Side-chain preferences of a minibinder against barstar

A methionine stands out on the helical surface of the target, barstar (the barnase inhibitor) from Micromonosporaceae: the starting binder surrounds its side chain and hydrogen-bonds to its backbone. All structures and binding outcomes described here are computed predictions, and none comes from an experiment.

Target sequence: MPTGDQDPRRVEGAKLLSDSPVILFHRMTGMVQTTTALRMDGYHVVPLEASTWHTAQDMHTGLARALDFPAHYGNNLDAFNDCLGEVAAHAYGFPADATGLVLAITSFDRFAERLPDLAHAMLDVFAARSRAAQADDEQLICLIQSTAPDFSLPPVAGTPVLWNRAERPSSTAGLFDVPPEPPRRPWWRRSR

Starting minibinder, 64 residues: VIDFDDDDDDKAKKILDIFARLFWRLMLASRNKDDGFKKKMKKLQKILYDLLKYVSDLDDLDLQ

The predicted pose of the binder on its target:
Amino acid sequence: MPTGDQDPRRVEGAKLLSDSPVILFHRMTGMVQTTTALRMDGYHVVPLEASTWHTAQDMHTGLARALDFPAHYGNNLDAFNDCLGEVAAHAYGFPADATGLVLAITSFDRFAERLPDLAHAMLDVFAARSRAAQADDEQLICLIQSTAPDFSLPPVAGTPVLWNRAERPSSTAGLFDVPPEPPRRPWWRRSR
Amino acid sequence: VIDFDDDDDDKAKKILDIFARLFWRLMLASRNKDDGFKKKMKKLQKILYDLLKYVSDLDDLDLQ
Repeated sequence: MPTGDQDPRRVEGAKLLSDSPVILFHRMTGMVQTTTALRMDGYHVVPLEASTWHTAQDMHTGLARALDFPAHYGNNLDAFNDCLGEVAAHAYGFPADATGLVLAITSFDRFAERLPDLAHAMLDVFAARSRAAQADDEQLICLIQSTAPDFSLPPVAGTPVLWNRAERPSSTAGLFDVPPEPPRRPWWRRSR
Repeated sequence: VIDFDDDDDDKAKKILDIFARLFWRLMLASRNKDDGFKKKMKKLQKILYDLLKYVSDLDDLDLQ
């Protein structure tokens, strides 16, 4: 069952992951369309709603429940990093027969507005684990939906966070596309 | 005779976004439901996907 090169070329997940492990959506129609296509291709899609994440505890509780983390989960980023490694190895939260794992988080901008450093750090950890998983031919993808159309983030794990291709501005022929953020600056203090 | 911004097609897309948003919330709420409810959600998801793809295909046809 290892998918040959035919599957990655025709699977929307491989296309998304070649852009970034973390991809922005605005319209829920795009989110539903993309996650449904991924489910039809065998991805394990894990939906989450971030507007209710008012504290770090809320985020950790939501993630732990959605990804079946063990009961002794420490509710901190080091524990999140360790548990994502185990998820990528199919210990829990990610069925071994799934094509890949998709973490689909709606209203992420509301969470990032409240706790900007934590929001970025969580994605940073996810993106690093996504990169590590690729060495083992495992796909971990994070889709974040923003209620605001102008939401942006600094790079995560050295990779820009881009809008999905359908929601990027129309091709800006010859114009200046000013990137939302320089890659080297901490985003949390300015993007707000 | 022309008015809009974003004619009726854009209004339909906004209405579909509202449906997609409500569907997503229902899917989140169904996490603790039995397998029968989850199967019905999967069917609803497919119907919504087919509609969204149909609308997207109409846009592609009109774009050029």

That methionine, target Met28, meets Asp17, Ala20, Arg21 and Trp24 of the binder's first helix, which continues toward a target strand bearing Pro47. The binder's second helix lies along the target's helical surface from Thr29 to Met40. The starting design serves as the current lead until another improves on it.

(1) The first design has lysine in place of binder Leu52, a second-helix residue resting against target Thr29, Val32 and Gln33. Predicted affinity falls sharply. The lysine finds no lasting contact, the binder shifts, and its Gln45 loses a hydrogen bond to target Arg39. A charged side chain probably cannot replace leucine's nonpolar fit around Val32.

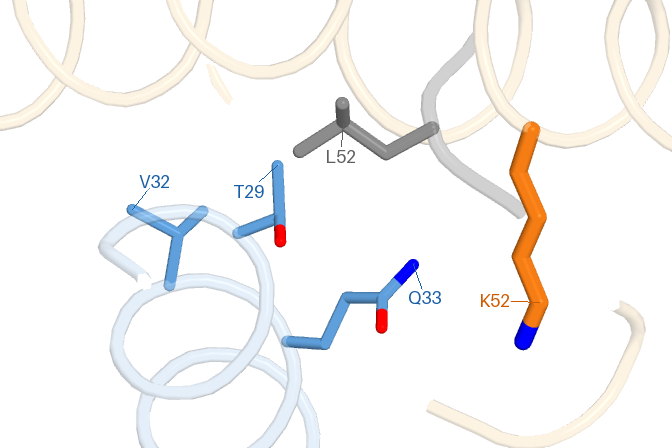
Lysine in place of binder Leu52 near target Thr29, Val32 and Gln33, with the old side chain gray, the new one orange and target residues blue. In every panel, a dashed line is a polar contact in that particular model; only those that persist from model to model count as bonds in the text.

(2) Threonine takes the place of binder Leu28, which reaches from the first helix across target Pro47, Leu48 and Glu49. The result is a large predicted loss. Threonine touches only Pro47 and is apparently too short to cover the strand.

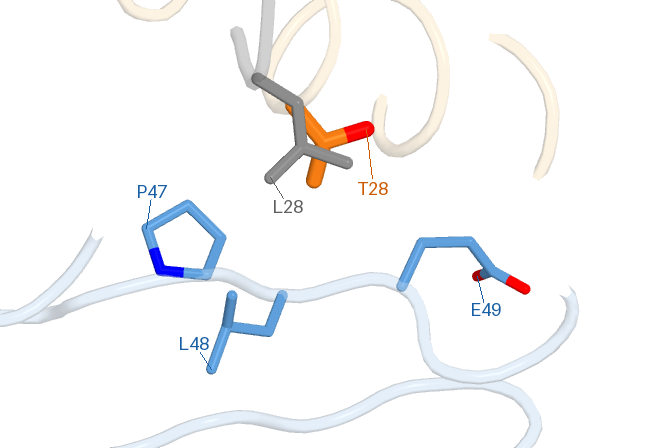
Threonine in place of binder Leu28, with target Pro47, Leu48 and Glu49.

(3) This design combines lysine in place of binder Arg21, which lies against target Met28, with methionine in place of Gln45, which hydrogen-bonds from the second helix to target Thr36 and Arg39. It is a poorer predicted binder. Lysine retains the Met28 contact, while methionine merely leans on Arg39. The missing hydrogen bonds are a plausible cause, although the substitutions are not tested separately.

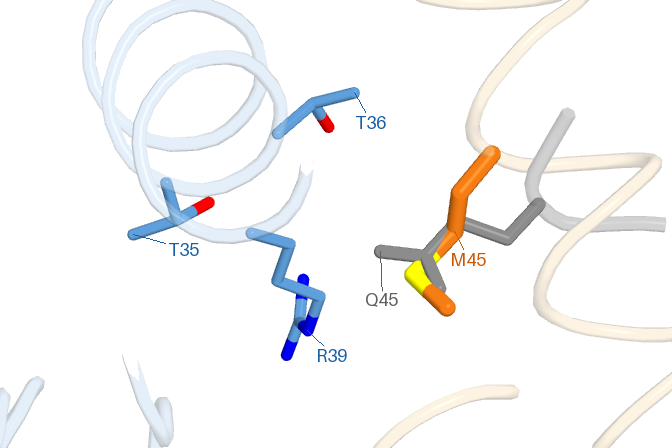
Methionine in place of binder Gln45, with target Thr35, Thr36 and Arg39.

(4) The first helix receives glutamate in place of Met27, which touches target Pro47, and methionine in place of Leu28, which spans target Pro47 to Glu49. Predicted affinity falls. Glutamate keeps the Pro47 contact and forms a salt bridge with target Arg39, but the new methionine misses Glu49. The binder also moves, losing hydrogen bonds from Trp24 to target Thr106 and from Gln45 to target Thr36. These losses may outweigh the salt bridge, and either substitution could be responsible.

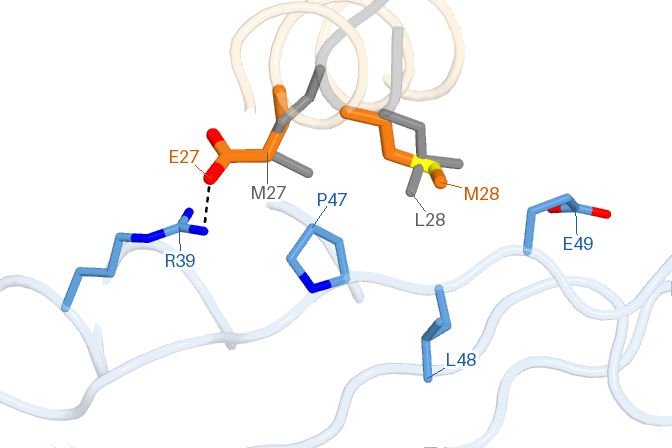
Glutamate and methionine in place of binder Met27 and Leu28, with target Arg39, Pro47, Leu48 and Glu49.

(5) Arginine in place of binder Met27, beside target Pro47, is the sole substitution here. A large predicted loss follows. Arginine still touches Pro47 but brings its positive charge close to target Arg39, so repulsion is the likely explanation.

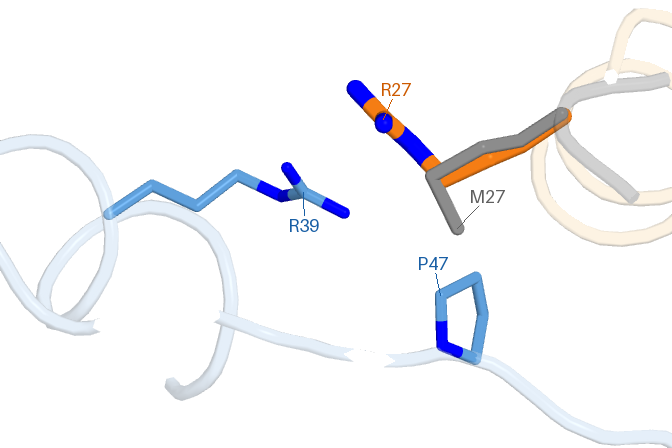
Arginine in place of binder Met27, with target Arg39 and Pro47.

(6) Valine stands in place of binder Phe23, a first-helix contact of target Val32, and histidine in place of Gln45, the hydrogen-bonding partner of target Thr36 and Arg39. This is a poorer predicted binder than the current lead. Valine makes no stable contact, histidine only grazes Val32, Thr36 and Arg39, and binder Leu52 leaves Val32 as the complex rearranges. Reduced nonpolar coverage and lost hydrogen bonds may both contribute.

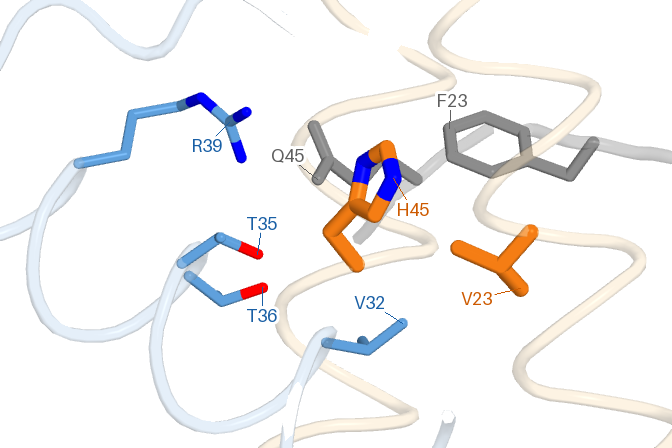
Valine and histidine in place of binder Phe23 and Gln45, with target Val32, Thr35, Thr36 and Arg39.

(7) The next design puts arginine in place of binder Leu16, which brushes target Thr29 from the first helix, and glutamate in place of Tyr49, which covers target Gln33, Thr36, Ala37 and Met40 from the second. Predicted affinity falls steeply. Arginine stays peripheral, glutamate scarcely reaches Thr36, and Gln45 of the displaced binder loses its hydrogen bonds. Removal of the broad aromatic ring seems the likelier cause, though the pairing leaves this unproven.

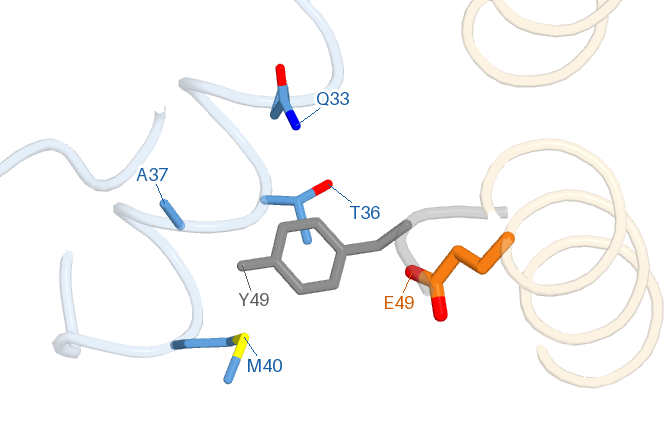
Glutamate in place of binder Tyr49, with target Gln33, Thr36, Ala37 and Met40.

(8) Glutamine is introduced in place of binder Met27, which rests on target Pro47. The substitution brings a predicted gain, and this design becomes the current lead. Glutamine preserves the Pro47 contact and adds a hydrogen bond to target Arg39. Its neutral amide probably suits the position by offering an acceptor to arginine at about the reach of methionine.

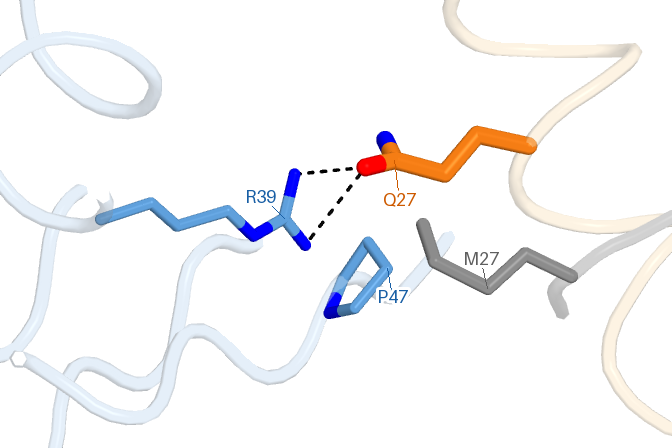
Glutamine in place of binder Met27, with target Arg39 and Pro47.

(9) With Gln27 carried forward, isoleucine goes in place of binder Arg31. This first-helix arginine hydrogen-bonds to the backbone of target Pro47, touches target Ala66 and sits near the like charge of target Arg65. The design is a far poorer predicted binder. Isoleucine only skims Pro47, the binder shifts, and its Gln45 loses the bonds to target Thr36 and Arg39. Any relief of repulsion appears too small to offset the lost polar contacts.

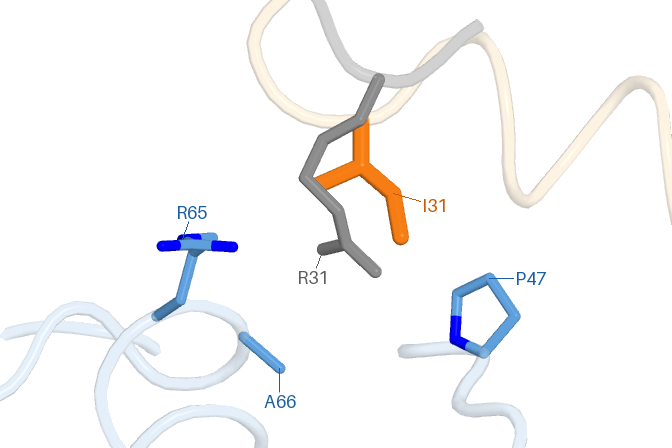
Isoleucine in place of binder Arg31, with target Pro47, Arg65 and Ala66.

(10) Serine takes the place of binder Ala20, whose methyl group nestles among target Met28, Thr29 and Val32. The predicted loss is large. Serine keeps the same neighbours, but the binder repositions, separating its Gln27 from target Pro47 and its Leu52 from target Gln33. A hydroxyl may be costly to bury in this close, largely nonpolar space.

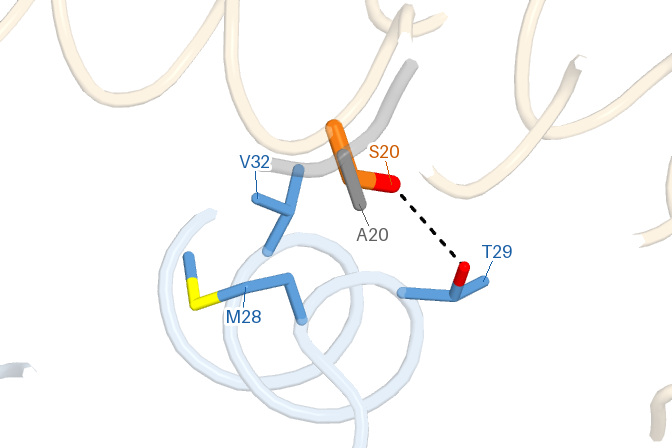
Serine in place of binder Ala20, with target Met28, Thr29 and Val32.

(11) Isoleucine in place of binder Arg31, the partner of the target Pro47 backbone, is paired with glutamate in place of Gln45, the partner of target Thr36 and Arg39. Predicted affinity falls below that of the current lead. In the shifted complex, isoleucine has no persistent contact, while glutamate keeps the Thr36 hydrogen bond and forms a salt bridge with Arg39. The loss is milder than with isoleucine alone, suggesting that glutamate partly compensates.

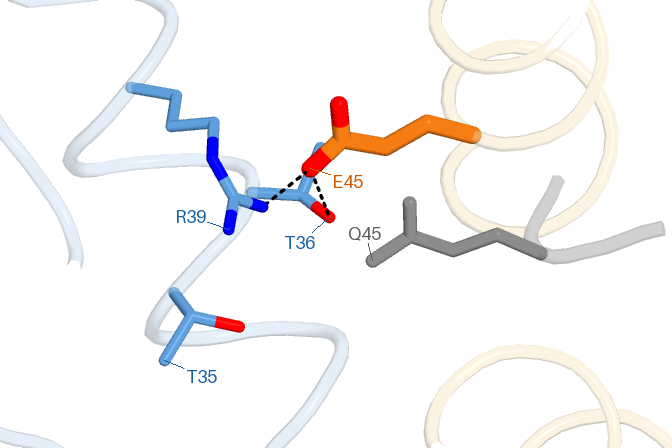
Glutamate in place of binder Gln45, with target Thr35, Thr36 and Arg39.

(12) This design has methionine in place of binder Arg21, which contacts target Met28, and glutamate in place of Gln45, which bonds to target Thr36 and Arg39. Predicted affinity rises, and both substitutions join Gln27 in the current lead. Glutamate again hydrogen-bonds to Thr36 and pairs with the charge of Arg39, whereas methionine hardly meets Met28. As the binder resettles, its Asp17 gains a salt bridge with target Arg27 and a hydrogen bond to the backbone of target Thr29. Designs 9 and 11 point to a benefit from glutamate, but methionine's share is unresolved.

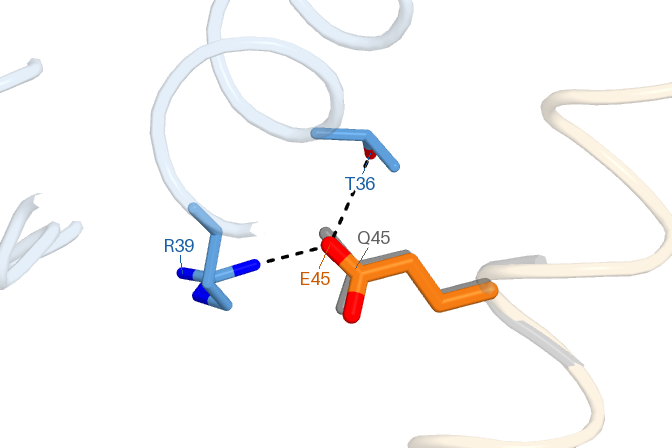
Glutamate in place of binder Gln45, with target Thr36 and Arg39 and the previous binder superimposed on the new pose.

(13) Leucine is put in place of binder Phe4, a loop residue without a regular target partner, and threonine in place of Leu16, which lightly touches target Thr29. The pair produces a predicted loss. Leucine remains unengaged, and threonine only brushes target Arg27 and Thr29. The binder moves so that its Lys13 meets target Arg27 and its Leu48 leaves target Val32. That separation may matter, but the substituted residues' own contacts do not explain the result.

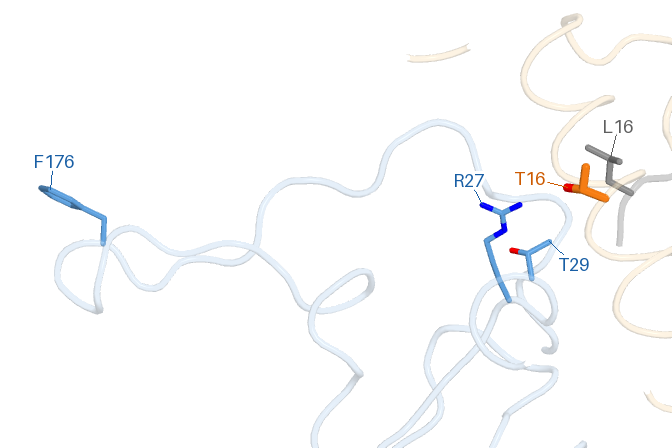
Threonine in place of binder Leu16, with target Arg27, Thr29 and Phe176.

(14) The same unengaged binder loop receives glutamate in place of Phe4. Predicted affinity is essentially unchanged, and the current lead is retained. Although the binder shifts, glutamate also forms no lasting contact, consistent with a position outside the interface.

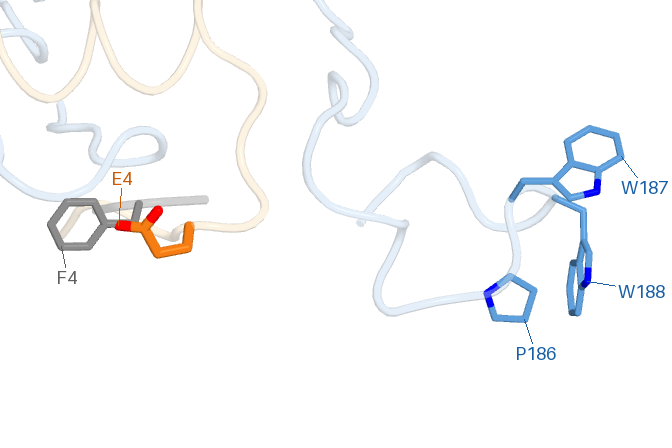
Glutamate in place of binder Phe4, with target Pro186, Trp187 and Trp188.

(15) Isoleucine again takes the place of binder Arg31, which in the current lead holds no consistent target contact. Predicted affinity falls markedly. Isoleucine settles against target Pro47, but the binder moves: Ala20 leaves target Thr29, Gln27 leaves Pro47, and Glu45 loses its hydrogen bond to target Thr36. Since the arginine has no steady bond to lose here, isoleucine may instead disturb how the helices sit on the target, which would also fit designs 9 and 11.

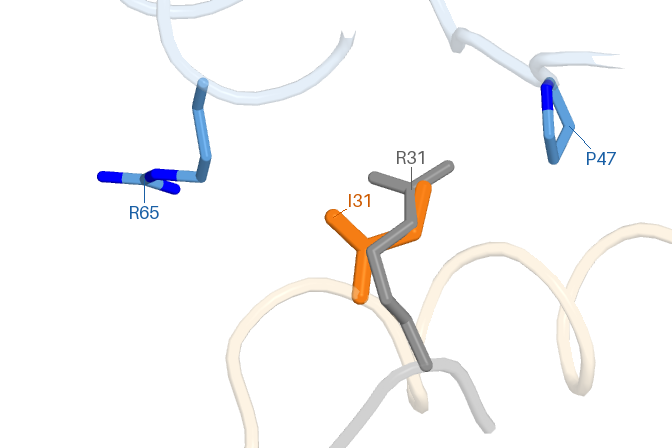
Isoleucine in place of binder Arg31, with target Pro47 and Arg65.

The best predicted binder overall is design 12, whose interface is modelled with confidence. It differs from the start by methionine in place of Arg21, glutamine in place of Met27 and glutamate in place of Gln45.

Final sequence: VIDFDDDDDDKAKKILDIFAMLFWRLQLASRNKDDGFKKKMKKLEKILYDLLKYVSDLDDLDLQ

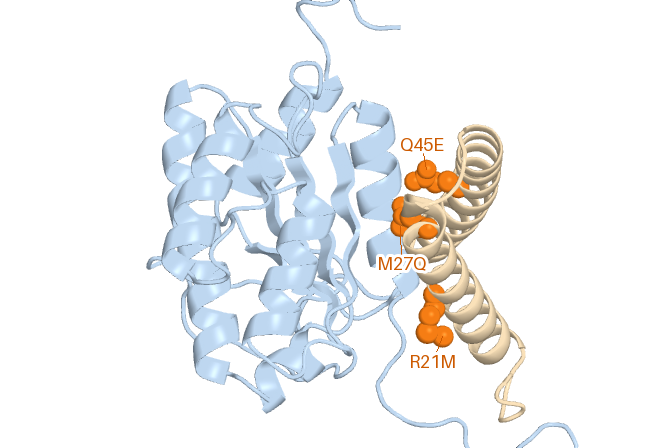
The whole final complex, with the target pale blue, the binder pale orange and the substituted side chains Met21, Gln27 and Glu45 as orange spheres.

Against this target, the predictions favor a nonpolar core bordered by complementary polar groups. On the binder, the core calls for a small alanine at position 20, a leucine at 28 to span the target strand, and a leucine at 52 against target Val32. It probably also benefits from aromatic Phe23 and Tyr49, each changed only alongside another residue. Binder Trp24, lodged between the target's helical surface and strands, Leu48 on target Val32, and Asp17 beside target Arg27 also carry the modelled interface, though none is varied.

Around target Arg39, the predictions favor hydrogen-bond acceptors, namely glutamine at binder position 27 and glutamate at 45, although a new salt bridge does not guarantee a gain. They disfavor positive charge at binder positions 27 and 52, a hydroxyl at 20, a short side chain at 28, and isoleucine in place of Arg31, even where that arginine appears to have no partner.